Substitutions in a minibinder against an ArsR family regulator

The target is an ArsR family transcriptional regulator from Thermofilum pendens.

Target sequence: MEPADRLKVLEEVFPESRKSIRVLSLFLSNPHESFTKYMVEKLAAVNKAGDVLERLTSLGILCLVDENPRAYRLNTDNVLVRKLLRLLEQL

Starting binder: NDDQPISAAVLELIYNQAVINHGKGAAEEFGKIIEAIAERLKGGPMKITLKELRKAYKEFKKLKAAEAQ

Computed backbone of the complex, before any changes:
Amino acid sequence: MEPADRLKVLEEVFPESRKSIRVLSLFLSNPHESFTKYMVEKLAAVNKAGDVLERLTSLGILCLVDENPRAYRLNTDNVLVRKLLRLLEQL
Amino acid sequence: NDDQPISAAVLELIYNQAVINHGKGAAEEFGKIIEAIAERLKGGPMKITLKELRKAYKEFKKLKAAEAQ
Repeated sequence: MEPADRLKVLEEVFPESRKSIRVLSLFLSNPHESFTKYMVEKLAAVNKAGDVLERLTSLGILCLVDENPRAYRLNTDNVLVRKLLRLLEQL
Repeated sequence: NDDQPISAAVLELIYNQAVINHGKGAAEEFGKIIEAIAERLKGGPMKITLKELRKAYKEFKKLKAAEAQ
């Protein structure tokens, strides 16, 4: 089962946050990869991911790791991120 | 499926998503609504279902909307 399927329950509880949940799921499923906005939109099947990416970066959940174009990676040093990864392994 | 109890791990995922969406303080308020529902359920918080959580979250959003007025 793909890790993204394990987070579908969050979309049922928080339907207004579906885009954010899908974006976060992509990074949690690929904790060591970086993605540009375009790649995120394609791989997570969401439109206009820019605001979500910047918000998750401001919260410390993602790191900006490149520019021109901007690229993001999961911040595995973040306590909440480590907790989420641990919980997903339990599923 | 909606009537099956949610595992502790799934419940914790839901709480952490509430922290991401609304901040820790608001997420704690959501947690209190969940706890109140769980006290009414026989068997405690391990009996809370996805259906109950969606209801709790709708209640939480109504309360937050009323506070913003």

All structures and substitution effects here come from computational prediction, with nothing measured experimentally.

The first variant, Asp2Lys/Arg54Tyr/Tyr57Arg, ranks far worse than the starting binder, which remains the working design. Lys2 should relieve a repulsion with target Glu12, but Tyr54 cannot keep arginine's salt bridge to that glutamate. The binder also gives up the Tyr57 ring that lies against target Val13, Phe14 and Glu16. No reliable complex is predicted, so the new contacts are unknown.

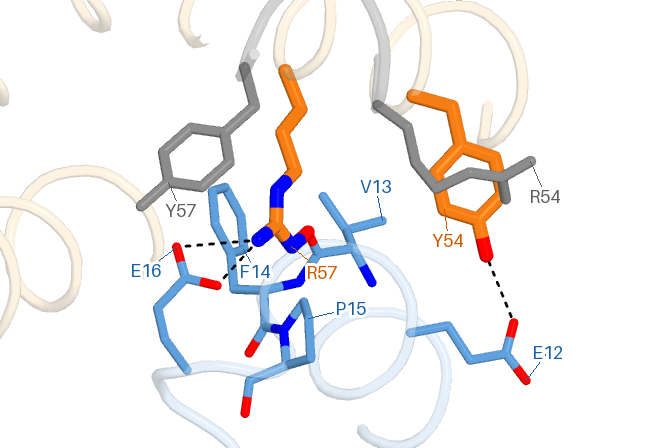
Tyr57Arg and Arg54Tyr near target Glu12, Val13 and Glu16, with old side chains gray, new ones orange and target residues blue. Only one of the repeated predictions is pictured each time, with dashes for its possible hydrogen bonds; the discussion ignores those that don't recur across predictions.

Ser7Phe/Glu12Gln/Leu13Met gives a large predicted loss and no dependable pose. In the working design, binder Leu13 on helix 1 sits among target Leu7, Leu87 and Leu91, while binder Glu12 also leans on Leu87. Flexible methionine may fit this leucine cluster less snugly, or phenylalanine may crowd the binder's loop.

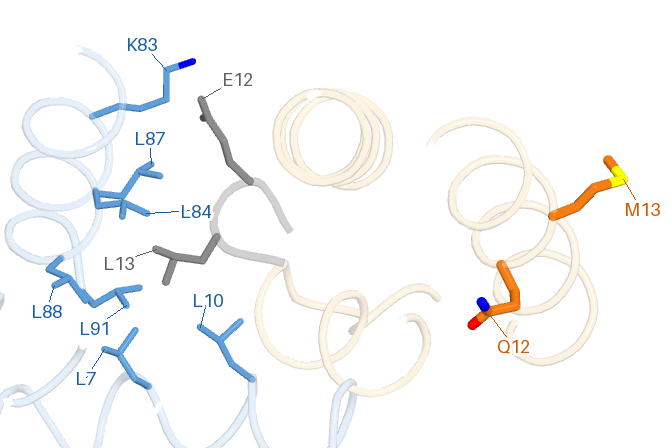
Leu13Met and Glu12Gln, overlaid on the working design's pose, near target Leu7, Leu87 and Leu91.

With Glu12Tyr/Ile14Met/Leu50Tyr, the binder ranks much worse. Its Ile14 originally meets target Leu10, Val13 and Phe14, and its Leu50, on helix 3, meets target Val9 and Glu12. Longer or bulkier replacements could disturb that fit, though the variant's placement is too uncertain to tell.

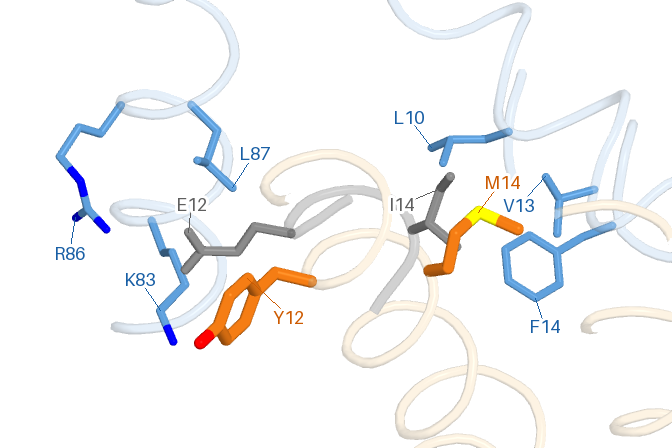
Ile14Met and Glu12Tyr, superimposed on the earlier pose, with target Val13, Phe14 and Leu87.

Leu13Val/Ala18Leu/Phe30Ile brings a large predicted loss, leaving the docking unresolved. Valine shortens the binder's reach toward the target's leucines. The other substitutions reshape the surface around target Phe14, which binder Ala18 contacts and Phe30, on helix 2, only grazes.

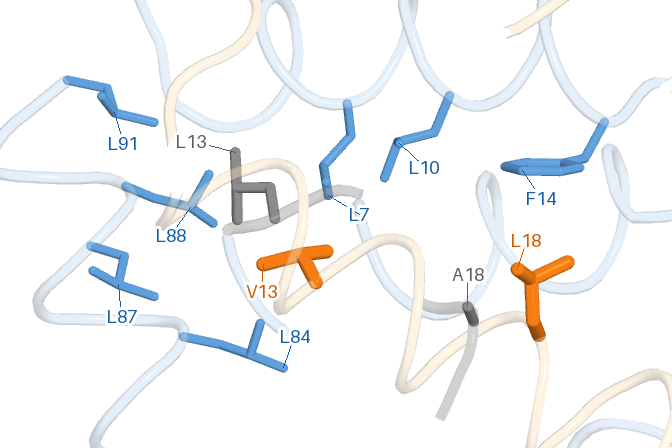
Leu13Val and Ala18Leu beside target Leu7, Phe14 and Leu87.

Leu13Phe/Gln17Glu/Lys61Arg ranks far worse, with no trustworthy binding geometry. Binder Gln17 is polar, yet rests against hydrophobic target Leu10, Phe14 and Ile21, where burying a charged glutamate is probably costly. Arg61 preserves the charge that pairs with target Glu16, while Phe13 adds bulk at the leucine cluster.

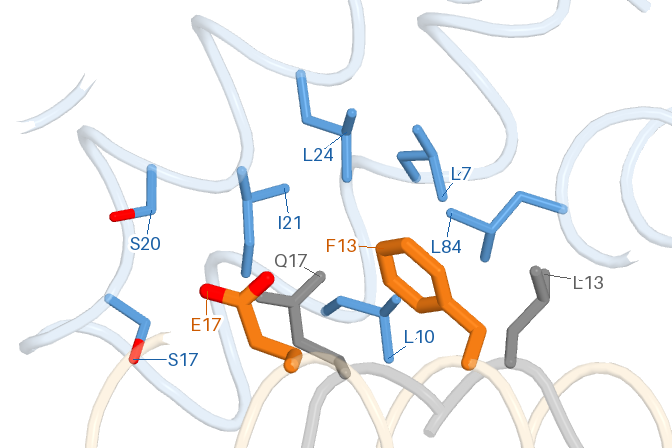
Leu13Phe and Gln17Glu near target Leu7, Leu10 and Ile21.

For Glu12Val/Ala18Tyr/Phe30Leu, the predicted loss is large. The binder's small Ala18 already touches target Phe14, so a tyrosine may lack room, and valine has less reach than glutamate toward target Leu87. Without a credible complex, both explanations remain tentative.

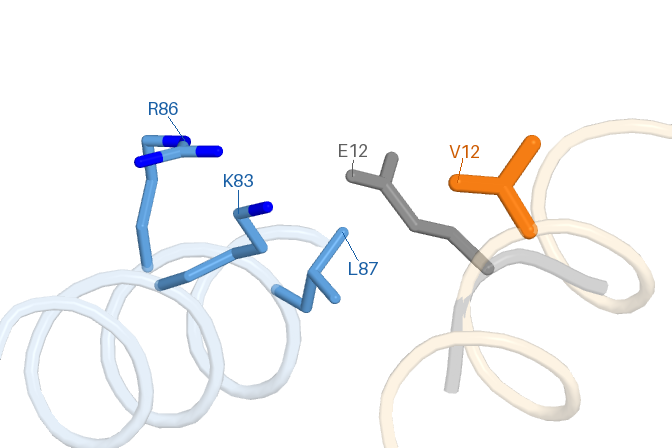
Glu12Val, placed on the earlier pose, beside target Lys83, Arg86 and Leu87.

Val10Thr/Ala18Leu/Asn21Leu ranks much worse, although here the new contacts can be read. Binder Leu18 and Leu21 both touch target Phe14, but Leu21 merely rests against target Ser17, to which asparagine made a hydrogen bond. Binder Thr10 only brushes target Val9, and binder Ile20 loses contact with target Ile61. Added hydrophobic bulk apparently fails to compensate for what is lost.

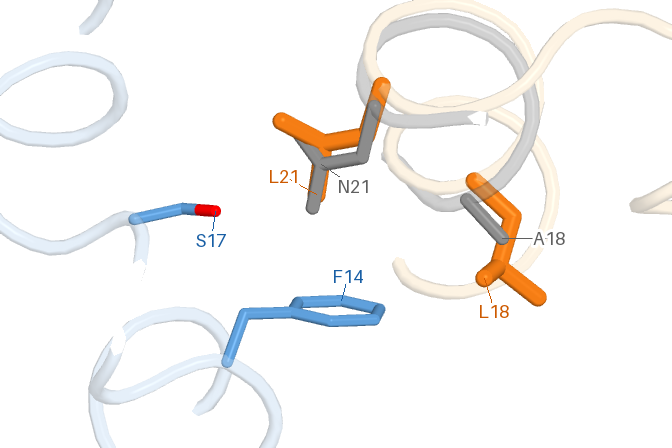
Asn21Leu and Ala18Leu with target Phe14 and Ser17.

Ser7Ile/Leu13Asp/Arg54Ser produces a large predicted loss, and the binder cannot be placed reliably. Aspartate puts a charge where leucine faced the target's hydrophobic cluster, and serine cannot form a salt bridge with target Glu12. Either could be damaging.

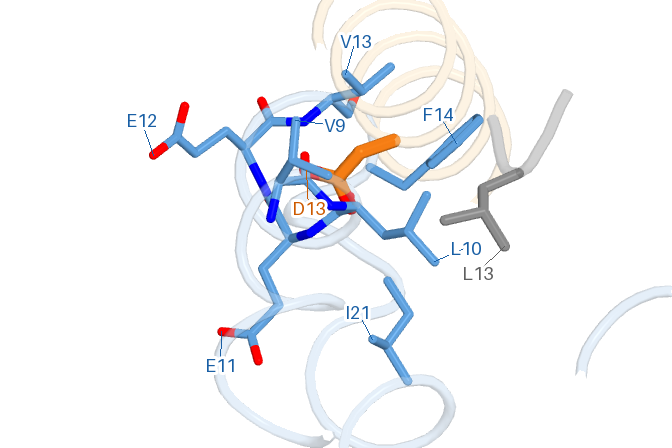
Leu13Asp, overlaid on the earlier pose, with target Leu10, Val13 and Phe14.

Asp2Tyr/Asn16Glu/Arg54Met ranks far worse and yields no convincing pose. Methionine retains much of arginine's aliphatic length but none of its charge for target Glu12. Meanwhile, the binder acquires an acid where Asn16 lay against target Leu80, plausibly a poor setting for one.

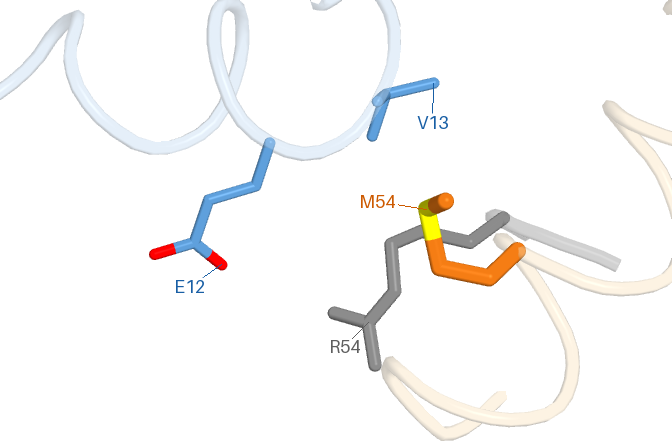
Arg54Met, superimposed on the earlier pose, near target Glu12 and Val13.

Glu12Ile/Ile14Val/Leu50Tyr comes out as a large predicted loss. Valine trims a carbon from the side chain covering target Leu10, Val13 and Phe14, which might loosen packing. With the binder also changed opposite target Leu87 and Val9, and its orientation uncertain, the cause stays open.

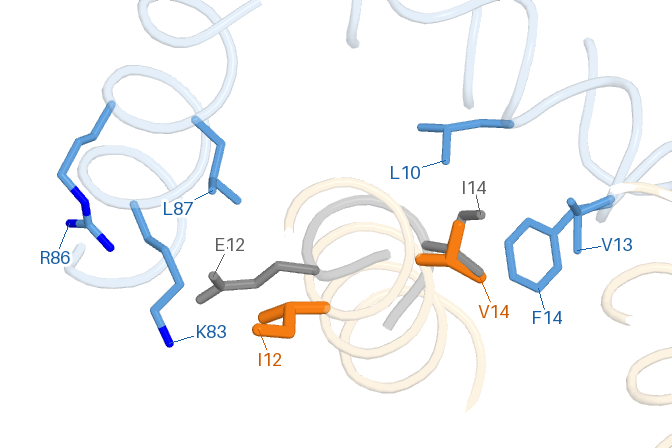
Glu12Ile and Ile14Val, placed on the earlier pose, near target Leu10, Phe14 and Leu87.

Ser7Lys/Leu13Ala/Asn16Gly ranks much worse, without a well-defined complex. Alanine and glycine strip away side-chain atoms that met the target's leucine cluster and Leu80. Glycine may also destabilize the binder's first helix.

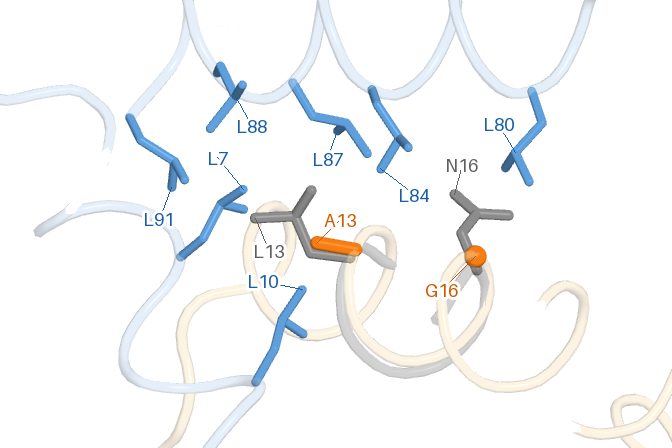
Leu13Ala and Asn16Gly near target Leu7, Leu80, Leu87 and Leu91.

Leu50Met/Arg54Glu/Tyr57Phe, all on helix 3, leads to a large predicted loss. The resulting pose is unreliable, but binder Glu54 would be expected to repel target Glu12. Phenylalanine keeps the aromatic ring at position 57 while dropping the hydroxyl, the likely hydrogen-bond donor to target Glu16.

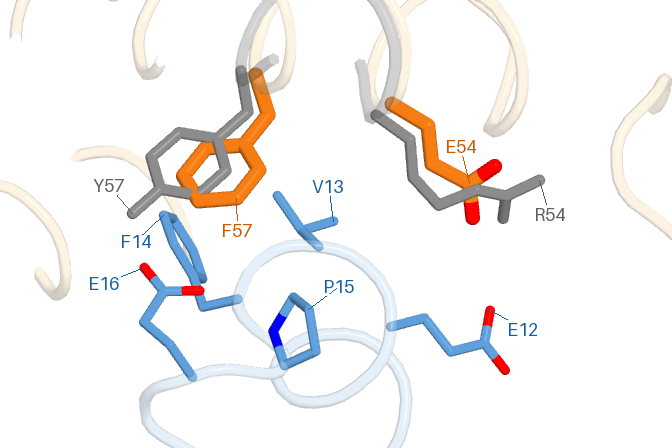
Tyr57Phe and Arg54Glu, overlaid on the earlier pose, beside target Glu12, Phe14 and Glu16.

Asn21Leu/Arg54Tyr/Lys61Gln ranks far worse and has no settled docking. It removes the binder's hydrogen-bond partner for target Ser17 and the positive charges paired with target Glu12 and Glu16. Losing these polar interactions together may explain the drop.

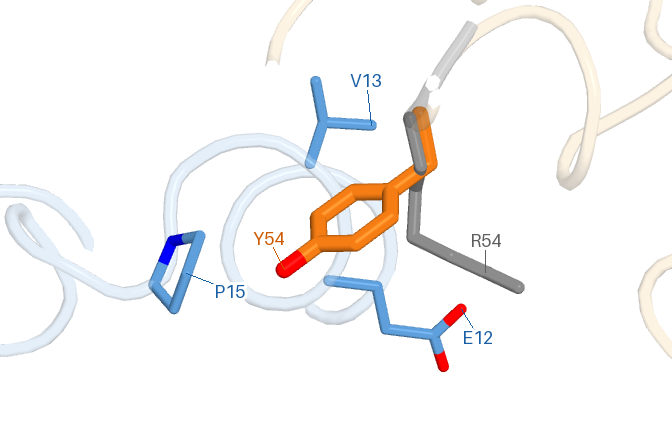
Arg54Tyr, superimposed on the earlier pose, with target Glu12, Val13 and Pro15.

Ile14Phe/Gln17Glu/Phe30Tyr shows a large predicted loss. All three binder positions lie near target Phe14, so extra aromatic bulk, a charge and a hydroxyl converge on one hydrophobic patch. Crowding or poor solvation seems plausible, though the new contacts cannot be established.

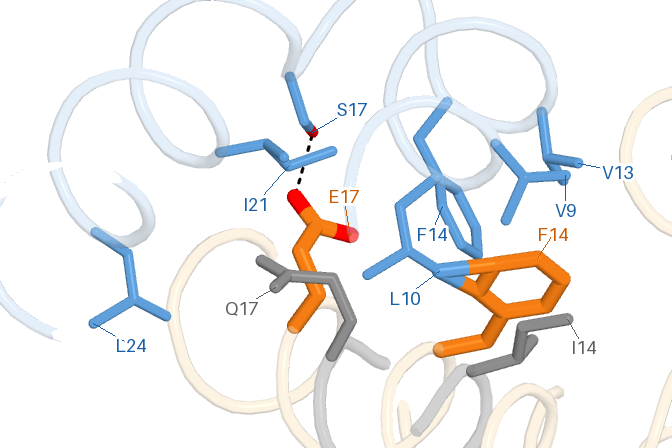
Gln17Glu and Ile14Phe around target Leu10, Val13, Phe14 and Ile21.

Ile6Leu/Asn16Leu/Arg54Lys ranks better than the starting binder and becomes the working design. Where binder Asn16 touched target Leu80, Leu16 lies against target Lys83 and Leu84, and binder Val19 picks up Leu80. Leucine favors helices and probably suits this largely aliphatic surface. Binder Lys54 keeps the salt bridge to target Glu12 but lets go of Val13, which binder Leu53 now contacts. Binder Leu13 trades target Leu87 for Leu10, while loop position 6 makes no consistent contact before or after. Leu16 is an appealing explanation, but its contribution is not isolated.

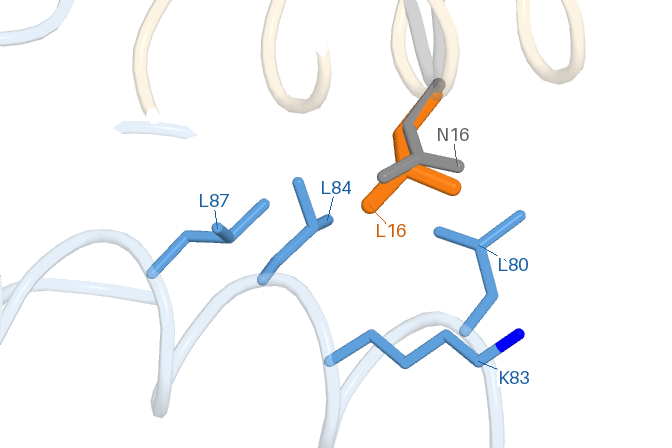
Asn16Leu beside target Leu80, Lys83, Leu84 and Leu87.

Added to that working design, Ala9Lys/Val10Gln/Leu53Ile gives a predicted gain and is carried forward. Binder Ala9 hardly reached target Leu87, Gln90 and Leu91, whereas lysine lies against them, presumably using its long hydrocarbon stem. Binder Gln10 gives up valine's contact with target Val9, suggesting that contact is dispensable, and binder Ile53 stays on target Val13. Binder Leu13 also regains target Leu87. Any of the three substitutions could contribute.

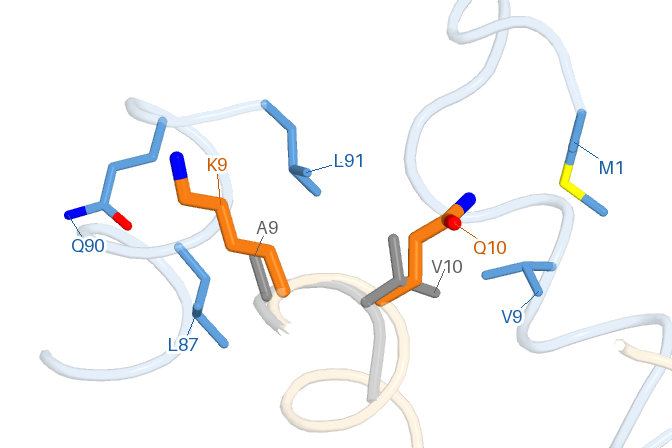
Ala9Lys and Val10Gln near target Val9, Leu87, Gln90 and Leu91.

The best design overall carries Ile6Leu/Ala9Lys/Val10Gln/Asn16Leu/Leu53Ile/Arg54Lys. It ranks far better than the start, and its interface is predicted with confidence.

Final sequence: NDDQPLSAKQLELIYLQAVINHGKGAAEEFGKIIEAIAERLKGGPMKITLKEIKKAYKEFKKLKAAEAQ

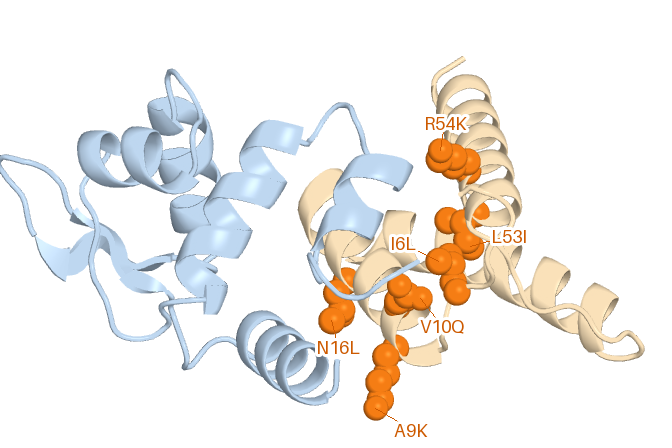
The whole final complex, with the target pale blue, the binder pale orange and side chains that differ from the start as orange spheres.

The predictions favor a binder whose first helix covers the target's hydrophobic surface. That means leucine at 13 for target Leu7, Leu10 and Leu87, and isoleucine at 14, neutral glutamine at 17 and small alanine at 18 around target Phe14. The better designs extend this face with leucine at 16 and then a long side chain at 9, both reaching the target's C-terminal helix. Binder Val19 and Ile20 cover target Leu80, and binder Asn21 hydrogen-bonds to target Ser17. In the final model, binder positions 20 and 21 also make backbone hydrogen bonds with target Arg55.

On helix 3, the predictions favor a positive charge at 54 for target Glu12, an aliphatic residue at 53 for target Val13, and tyrosine at 57 for target Phe14 and Glu16. The original salt bridge from binder Lys61 is absent from the final interface. Because substitutions always come in groups, the cautions are inferences: avoid resizing binder residues 13 and 14, enlarging 18, placing acids at 13, 16 or 17, or removing the hydrogen-bonding side chain at 21 or the positive charge at 54.